# Reshaping an antibody interface against a bacterial COQ10 START domain

The starting design is an antibody Fv that sits across a loop and the neighboring strands of a bacterial coenzyme Q-binding protein, a COQ10 START domain-containing protein.

Target sequence: MYQLKRTQFIPADLKVCWDFFSNPNNLQKITPEYMRFQVLTTVPEKMYEGLMIGYTVRPVLGIKLNWLTEITHVQDQQFFVDEQRIGPYRIWHHEHHFKTVEGGVEMTDIVTYQLPLGFLGKLAHWLFVRKQLEQIFTHRFASVETLF

Starting design: VH: DVQLQESGPSLVKPSQTLSLTCSVTGDSKRINAWSWIRKFPGNRLEYMGYVDNDGDTDYNPSLKSRISITRDTSKNQYYLDLNSVTTEDTATYYCANADGEYWGQGTLVTVSA VL: DIVLTQSPATLSVTPGNSVSLSCRASQSIDNLLHWYQQKSHESPRLLIKYASTLASGIPSRFRGRGRGTRFRLSINSVETEDFGMYFCQQVRSFPFTFGGGTKLEIK

Computed backbone of the complex, before any changes:
Amino acid sequence: MYQLKRTQFIPADLKVCWDFFSNPNNLQKITPEYMRFQVLTTVPEKMYEGLMIGYTVRPVLGIKLNWLTEITHVQDQQFFVDEQRIGPYRIWHHEHHFKTVEGGVEMTDIVTYQLPLGFLGKLAHWLFVRKQLEQIFTHRFASVETLF
Amino acid sequence: DVQLQESGPSLVKPSQTLSLTCSVTGDSKRINAWSWIRKFPGNRLEYMGYVDNDGDTDYNPSLKSRISITRDTSKNQYYLDLNSVTTEDTATYYCANADGEYWGQGTLVTVSA
Amino acid sequence: DIVLTQSPATLSVTPGNSVSLSCRASQSIDNLLHWYQQKSHESPRLLIKYASTLASGIPSRFRGRGRGTRFRLSINSVETEDFGMYFCQQVRSFPFTFGGGTKLEIK
Repeated sequence: MYQLKRTQFIPADLKVCWDFFSNPNNLQKITPEYMRFQVLTTVPEKMYEGLMIGYTVRPVLGIKLNWLTEITHVQDQQFFVDEQRIGPYRIWHHEHHFKTVEGGVEMTDIVTYQLPLGFLGKLAHWLFVRKQLEQIFTHRFASVETLF
Repeated sequence: DVQLQESGPSLVKPSQTLSLTCSVTGDSKRINAWSWIRKFPGNRLEYMGYVDNDGDTDYNPSLKSRISITRDTSKNQYYLDLNSVTTEDTATYYCANADGEYWGQGTLVTVSA
Repeated sequence: DIVLTQSPATLSVTPGNSVSLSCRASQSIDNLLHWYQQKSHESPRLLIKYASTLASGIPSRFRGRGRGTRFRLSINSVETEDFGMYFCQQVRSFPFTFGGGTKLEIK
């Protein structure tokens, strides 16, 4: 069981931040291009508890992976949670927290995840999964810096 | 609202290529994948495949190298080509978005000598 | 491919009565199953997504339940416009296969 936590300051009003991140149509804008992120399902402009988002990514060697995400919790302008229903992880739980601070918003991402296959999952995490997640969140951080 | 409309021939001879067009009108910005589904005589539905916004496809293995789904974003259209048809390809063909919320009216294609 | 078996093939009902339709999957598909209605000369219409969530504009007399391999669609107090074909579709694994359908007809 692994956890990744990232915090980012965004110099914008809370509602502006919330409206951007709680709109599933913006996910591609903050995902690295090499991942070839493609939403397959019809998604609303405002997420709700129970929303299913289906998409594909190509993280390794152009191999297409199917991913289905459920939005499990939504507290307007405070946090939302997404969880994997279909995908490469045994556990994927991603919390998105938003807190008003002086001059803007503090956004915190907390990802709790577990790889399948026990020992083989631990080896895969050591070799490339942790590095790939770090690259994805580094790109996300940079993208957010340019959008705000 | 989004509207889908199939067009193409209603009669195709065996061994030829069946070519259909799906024309999309309305607010289609939220549709991310475009699929073809067919209904055989006897009410059996078959999911044929889809194309996504990048042009990547997935095809039903039962159709393998016979099927091609492509799109033209400038015309808001996507296409089905089914090669080497037989009378067993006689069906009503539908275009739909991949998660089934929007369907065309369907077009009957008969494969007959 | 995941096979979906629908039963009964035909169900006759008097309007006002309630019915239940069955769909069984050849392997577990969690709750990743949709229900469609198709009336004569019309396109399929999405009724229920992900086993239990009503699609937009669908009356609350329709209800879906199930998880794993066994799924049911219930219609409380059948209305005359409800007669037609009903199909289940699994969305767990491509290709997204359909059941053979249940015809709901007036008794």

Antibody residues carry H: or L: for the heavy or light chain, numbered sequentially along each chain, and target residues have no prefix. The heavy chain covers the loop from Gln38 to Glu45 and pairs aspartates with Arg36, Arg58 and Lys64. The light chain rests on strand residues Met52, Leu68, Arg85 and Ile86.

All structures and outcomes here are computed from modelled interfaces, not measured. Each variant is built on the working design, the best one so far.

## 1. H:D56R and H:E101L

H:Asp56 in CDR-H2 forms salt bridges with Arg36 and Arg58, and H:Glu101 in CDR-H3 lies against Thr42. Relative to the starting design, these swaps make a far poorer predicted binder, and both are dropped.

The variant has no reliable pose. Placing arginine beside target arginines probably turns attraction into repulsion, though the leucine may contribute too.

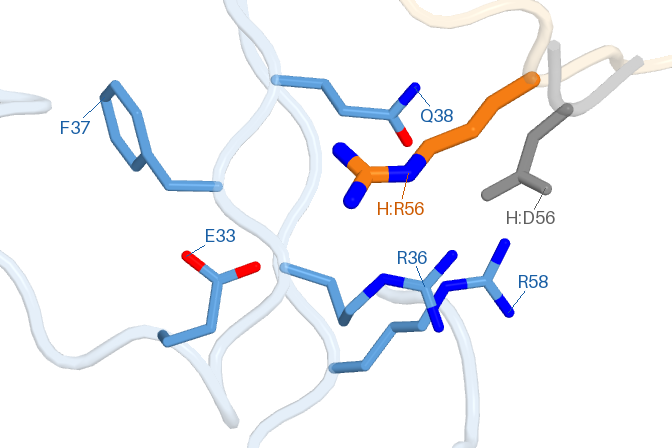
H:D56R near Arg36, Gln38 and Arg58, with the old side chain in gray, the new one in orange and target residues in blue. Here and below, any dashes link polar atoms that lie close in one sampled model; the text goes by what most predictions agree on, which may be fewer bonds.

## 2. H:Y50F and H:D54G

In CDR-H2, H:Tyr50 leans on Leu40, while H:Asp54 touches and hydrogen-bonds to Gln38. Predicted binding improves, and this variant becomes the working design.

Phenylalanine keeps the Leu40 contact, glycine only grazes Gln38, and H:Asp56 loses its bridge to Arg36. These contacts don't explain the gain. Glycine may let the loop settle more comfortably, but neither swap is tested alone.

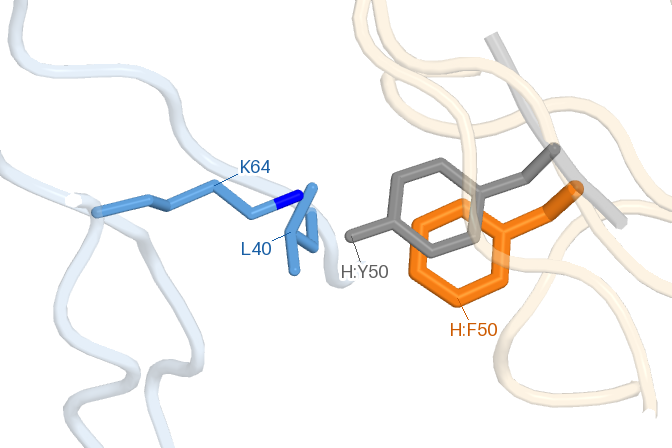
H:Y50F beside Leu40 and Lys64.

## 3. H:D99L and L:R92M

H:Asp99 in CDR-H3 rests against Thr41 and hydrogen-bonds to both the backbone and side chain of Thr42. L:Arg92 in CDR-L3 lies along Ile86. My guess from the predictions is that these swaps greatly weaken binding, so neither stays.

No convincing pose emerges. Leucine cannot make the carboxylate's hydrogen bonds, a plausible cause, although the methionine's effect is unknown.

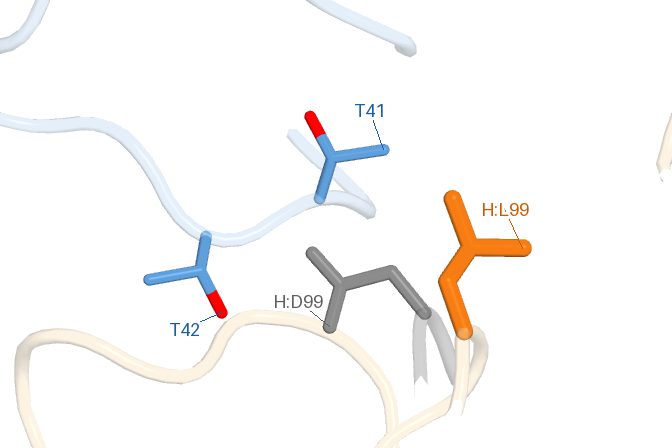
H:D99L near Thr41 and Thr42, overlaid on the working design's pose.

## 4. L:N31G

L:Asn31 in CDR-L1 hydrogen-bonds to Arg85. In the model, the swap seems to disfavor complex formation, and asparagine stays.

Glycine makes no lasting contact, and neighboring L:Asp30 loses its salt bridge to Arg85. H:Glu101 gains a hydrogen bond to Thr42, apparently too little to compensate. Asparagine may also help shape its own loop.

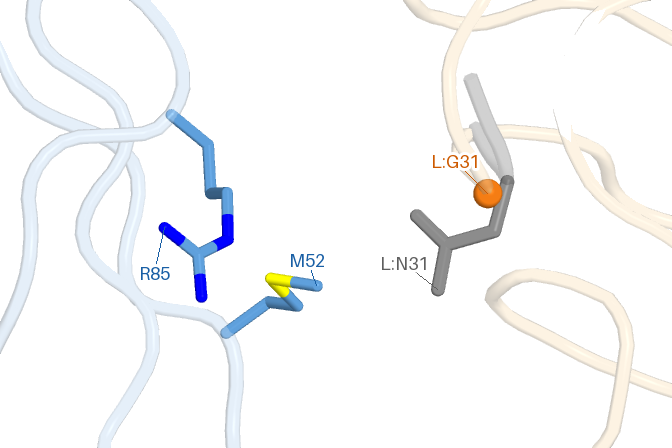
L:N31G with Met52 and Arg85.

## 5. H:D52T and H:Y102Q

H:Asp52 in CDR-H2 sits against Gln38 and Leu40, and H:Tyr102 in CDR-H3 just brushes Thr42. With these swaps, the binder's grip is expected to stay about the same, so the working design stands.

Threonine gives up Leu40 but touches and hydrogen-bonds to Gln38, glutamine has no steady partner, and H:Asp56 regains Arg36. The gains and losses may simply cancel.

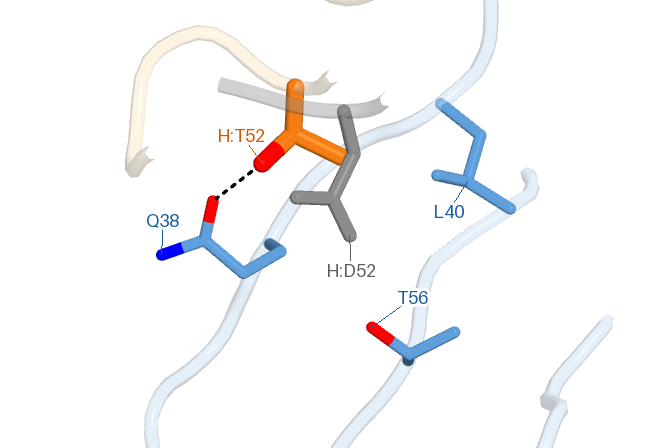
H:D52T among Gln38, Leu40 and Thr56.

## 6. H:N97T and L:Y50R

H:Asn97 in CDR-H3 hydrogen-bonds to Thr42, and L:Tyr50 in CDR-L2 covers Met52. Compared with the working design, the pair is predicted to reduce affinity sharply and is discarded.

The model finds no dependable pose. Threonine may be too short to reach Thr42, or charged arginine may suit the greasy Met52 poorly.

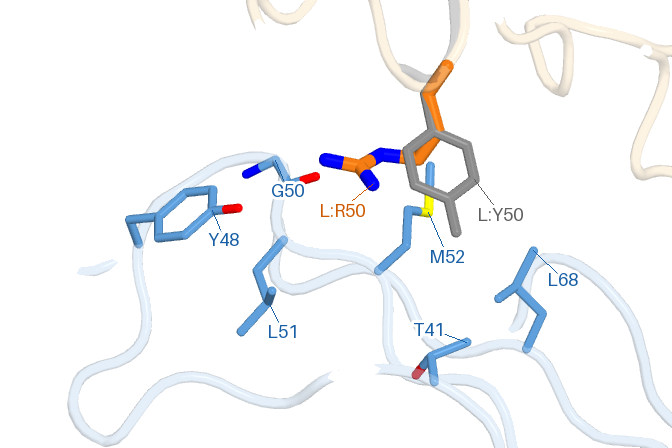
L:Y50R near Thr41, Met52 and Leu68, overlaid on the working design's pose.

## 7. H:R30Q and L:L32Y

H:Arg30 in CDR-H1 hydrogen-bonds to the Val43 backbone, and L:Leu32 in CDR-L1 nestles against Leu68 and Ile86. The swaps yield a much poorer predicted binder than the working design and are left behind.

The pose is again uncertain. Tyrosine could be too bulky for the hydrophobic spot that leucine fills, but losing the arginine could matter as well.

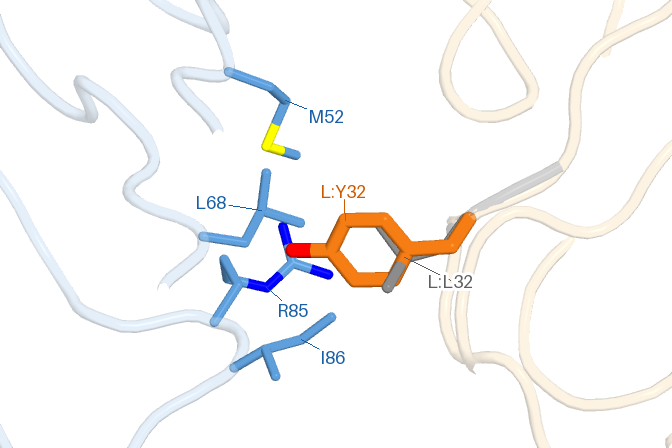
L:L32Y near Leu68, Arg85 and Ile86, overlaid on the working design's pose.

## 8. H:D56Q

H:Asp56 now forms a salt bridge with Arg58. Modelled binding under this swap is severely impaired, so aspartate remains.

With no trustworthy pose, even from this lone change to a neutral, polar residue, the site looks demanding. Together with variant 1, it suggests that this basic patch needs a negative charge.

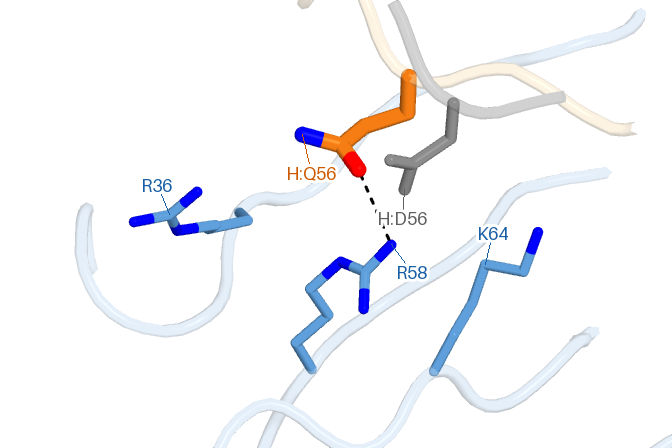
H:D56Q with Arg36, Arg58 and Lys64.

## 9. H:A98F

H:Ala98 in CDR-H3 scarcely reaches Leu40. Going by the predictions, I expect this swap to strengthen binding, and it joins the working design.

The ring lies against Leu40 and Thr41, probably filling space that alanine leaves empty. H:Asp99 settles against Thr42, and H:Arg30 meets Glu45 in a salt bridge. Meanwhile L:Asp30 and L:Asn31 lose their bonds to Arg85, and the framework's L:Arg67 no longer sits near that like charge. The Arg85 bonds thus appear expendable, so their loss may not fully explain variant 4.

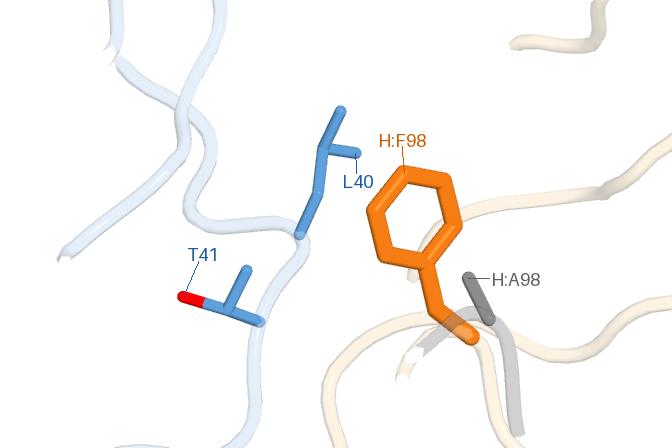
H:A98F beside Leu40 and Thr41.

## 10. H:D52W and H:G54Q

H:Asp52 contacts Gln38 and Leu40, and the H:Gly54 backbone now hydrogen-bonds to Gln38. The modelled pair seems to strongly disfavor complex formation and is set aside.

Tryptophan reaches Leu40 and Thr56, but glutamine only skims Gln38. Elsewhere, H:Ala33 leaves Leu40, H:Asn97 loses its bond to Thr42, and H:Arg30 fits less closely against Glu45. Added bulk in CDR-H2 may be prying the heavy chain away.

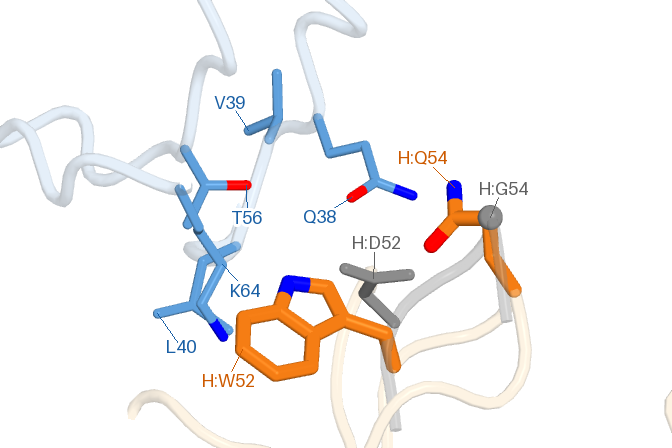
H:D52W and H:G54Q around Gln38, Leu40 and Thr56.

## 11. H:F50Y and L:P95L

H:Phe50 rests on Leu40, while L:Pro95 in CDR-L3 has no steady target contact. With these swaps in place, the binder's hold is predicted to tighten, and both are carried forward.

The restored tyrosine keeps Leu40 and hydrogen-bonds to Lys64, as does the H:Thr57 backbone. H:Asp58 loses its Lys64 bridge, and H:Gly54 its Gln38 bond. The new leucine stays off the target, yet neighboring L:Phe94 gains contact with Leu40 and Asn66, perhaps because removing proline frees the loop. Either swap could drive the gain.

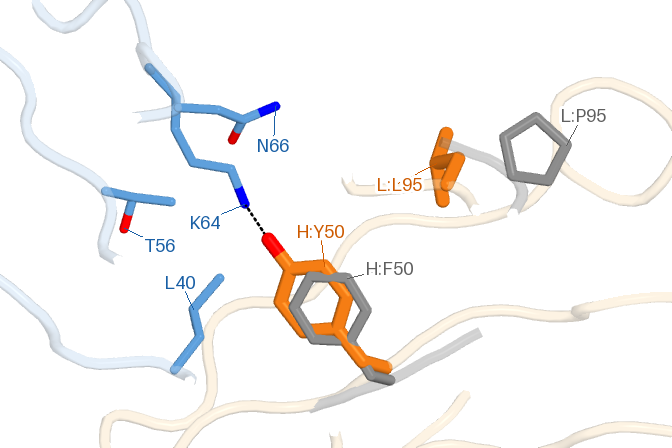
H:F50Y and L:P95L with Leu40, Lys64 and Asn66.

## 12. L:Y50F and L:V91W

L:Tyr50 covers Met52, and L:Val91 in CDR-L3 makes only glancing contact with Ile86. These swaps are predicted to roughly preserve affinity, and the working design is unchanged.

Phenylalanine still covers Met52, suggesting that the ring matters more than the hydroxyl. Tryptophan reaches Thr41 and L:Phe94 meets Gly54, possibly offset by H:Asp52 leaving Leu40 and L:Arg92 leaving Ile86.

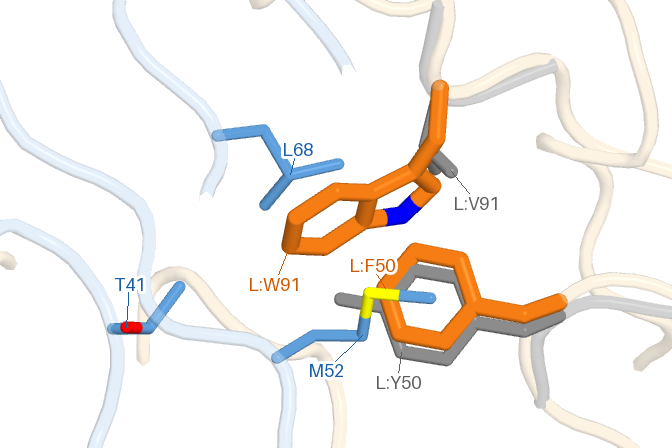
L:Y50F and L:V91W near Thr41, Met52 and Leu68.

## 13. H:D52N and H:D99I

H:Asp52 touches Gln38 and Leu40. H:Asp99 lies against Thr41 and Thr42, hydrogen-bonding to the latter. Relative to the working design, the swaps give a far poorer predicted binder and are not kept.

Asparagine retains Leu40 and hydrogen-bonds to Gln38, but isoleucine keeps only Thr41. Lys64 trades H:Tyr50 and H:Asp56 for H:Asp58, and L:Phe94 slips off Leu40. As in variant 3, I suspect the missing Thr42 hydrogen bonds, though neither variant isolates them.

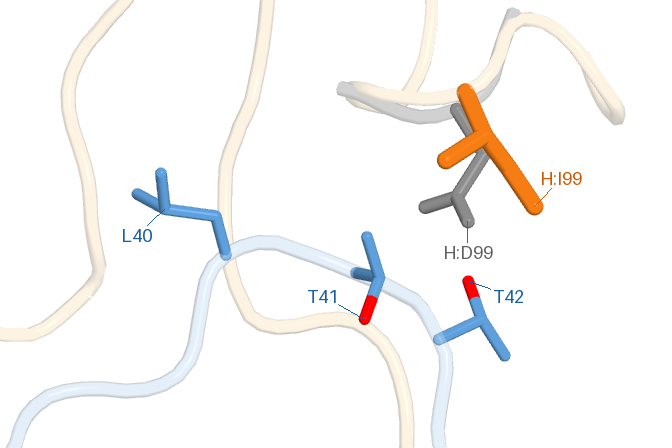
H:D99I beside Leu40, Thr41 and Thr42.

## 14. H:R30Y and H:E101N

H:Arg30 lies against Glu45 in a salt bridge, and H:Glu101 hardly contacts Thr42. Computed binding is essentially preserved, so the working design stays.

Tyrosine touches and hydrogen-bonds to Glu45, apparently an adequate substitute for the salt bridge. Asparagine makes no steady contact, but there was little to lose.

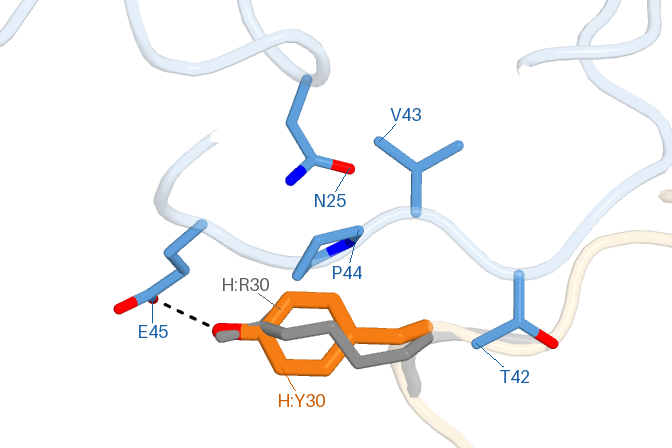
H:R30Y near Val43, Pro44 and Glu45.

## The overall best design

Variant 11 is the best, with a confidently modelled interface and far better predicted binding than the start. It carries H:D54G, H:A98F and L:P95L, with H:Tyr50 restored.

Final design: VH: DVQLQESGPSLVKPSQTLSLTCSVTGDSKRINAWSWIRKFPGNRLEYMGYVDNGGDTDYNPSLKSRISITRDTSKNQYYLDLNSVTTEDTATYYCANFDGEYWGQGTLVTVSA VL: DIVLTQSPATLSVTPGNSVSLSCRASQSIDNLLHWYQQKSHESPRLLIKYASTLASGIPSRFRGRGRGTRFRLSINSVETEDFGMYFCQQVRSFLFTFGGGTKLEIK

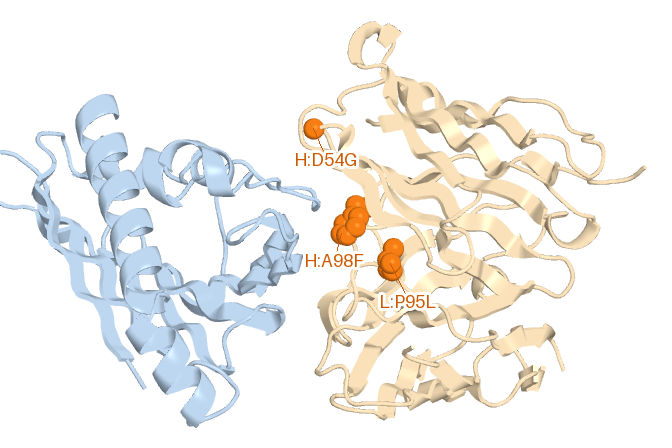
The whole final complex, with the target in pale blue, the binder in pale orange and side chains that differ from the start as orange spheres.

## What this target wants

The predictions favor surrounding Leu40 with aromatic rings at H:50, H:98 and L:94, alongside the small H:Ala33 and with H:Asn32 holding the adjacent backbone. Phenylalanine at H:98 is the one gain traced to a single swap.

Around that core, they favor aspartate at H:56 for Arg58 and Lys64, and short hydrogen-bonding side chains, H:Asn97 and H:Asp99, for Thr42. Glu45 accepts arginine or tyrosine at H:30. On the strands, Met52 suits an aromatic ring at L:50, and Leu68 and Ile86 suit leucine at L:32.

The models argue against removing the negative charge at H:56 or trimming L:31 to glycine. More tentatively, since these swaps came in pairs, they disfavor hydrophobic residues at H:99, added bulk at H:52 and H:54, tyrosine at L:32 and arginine at L:50.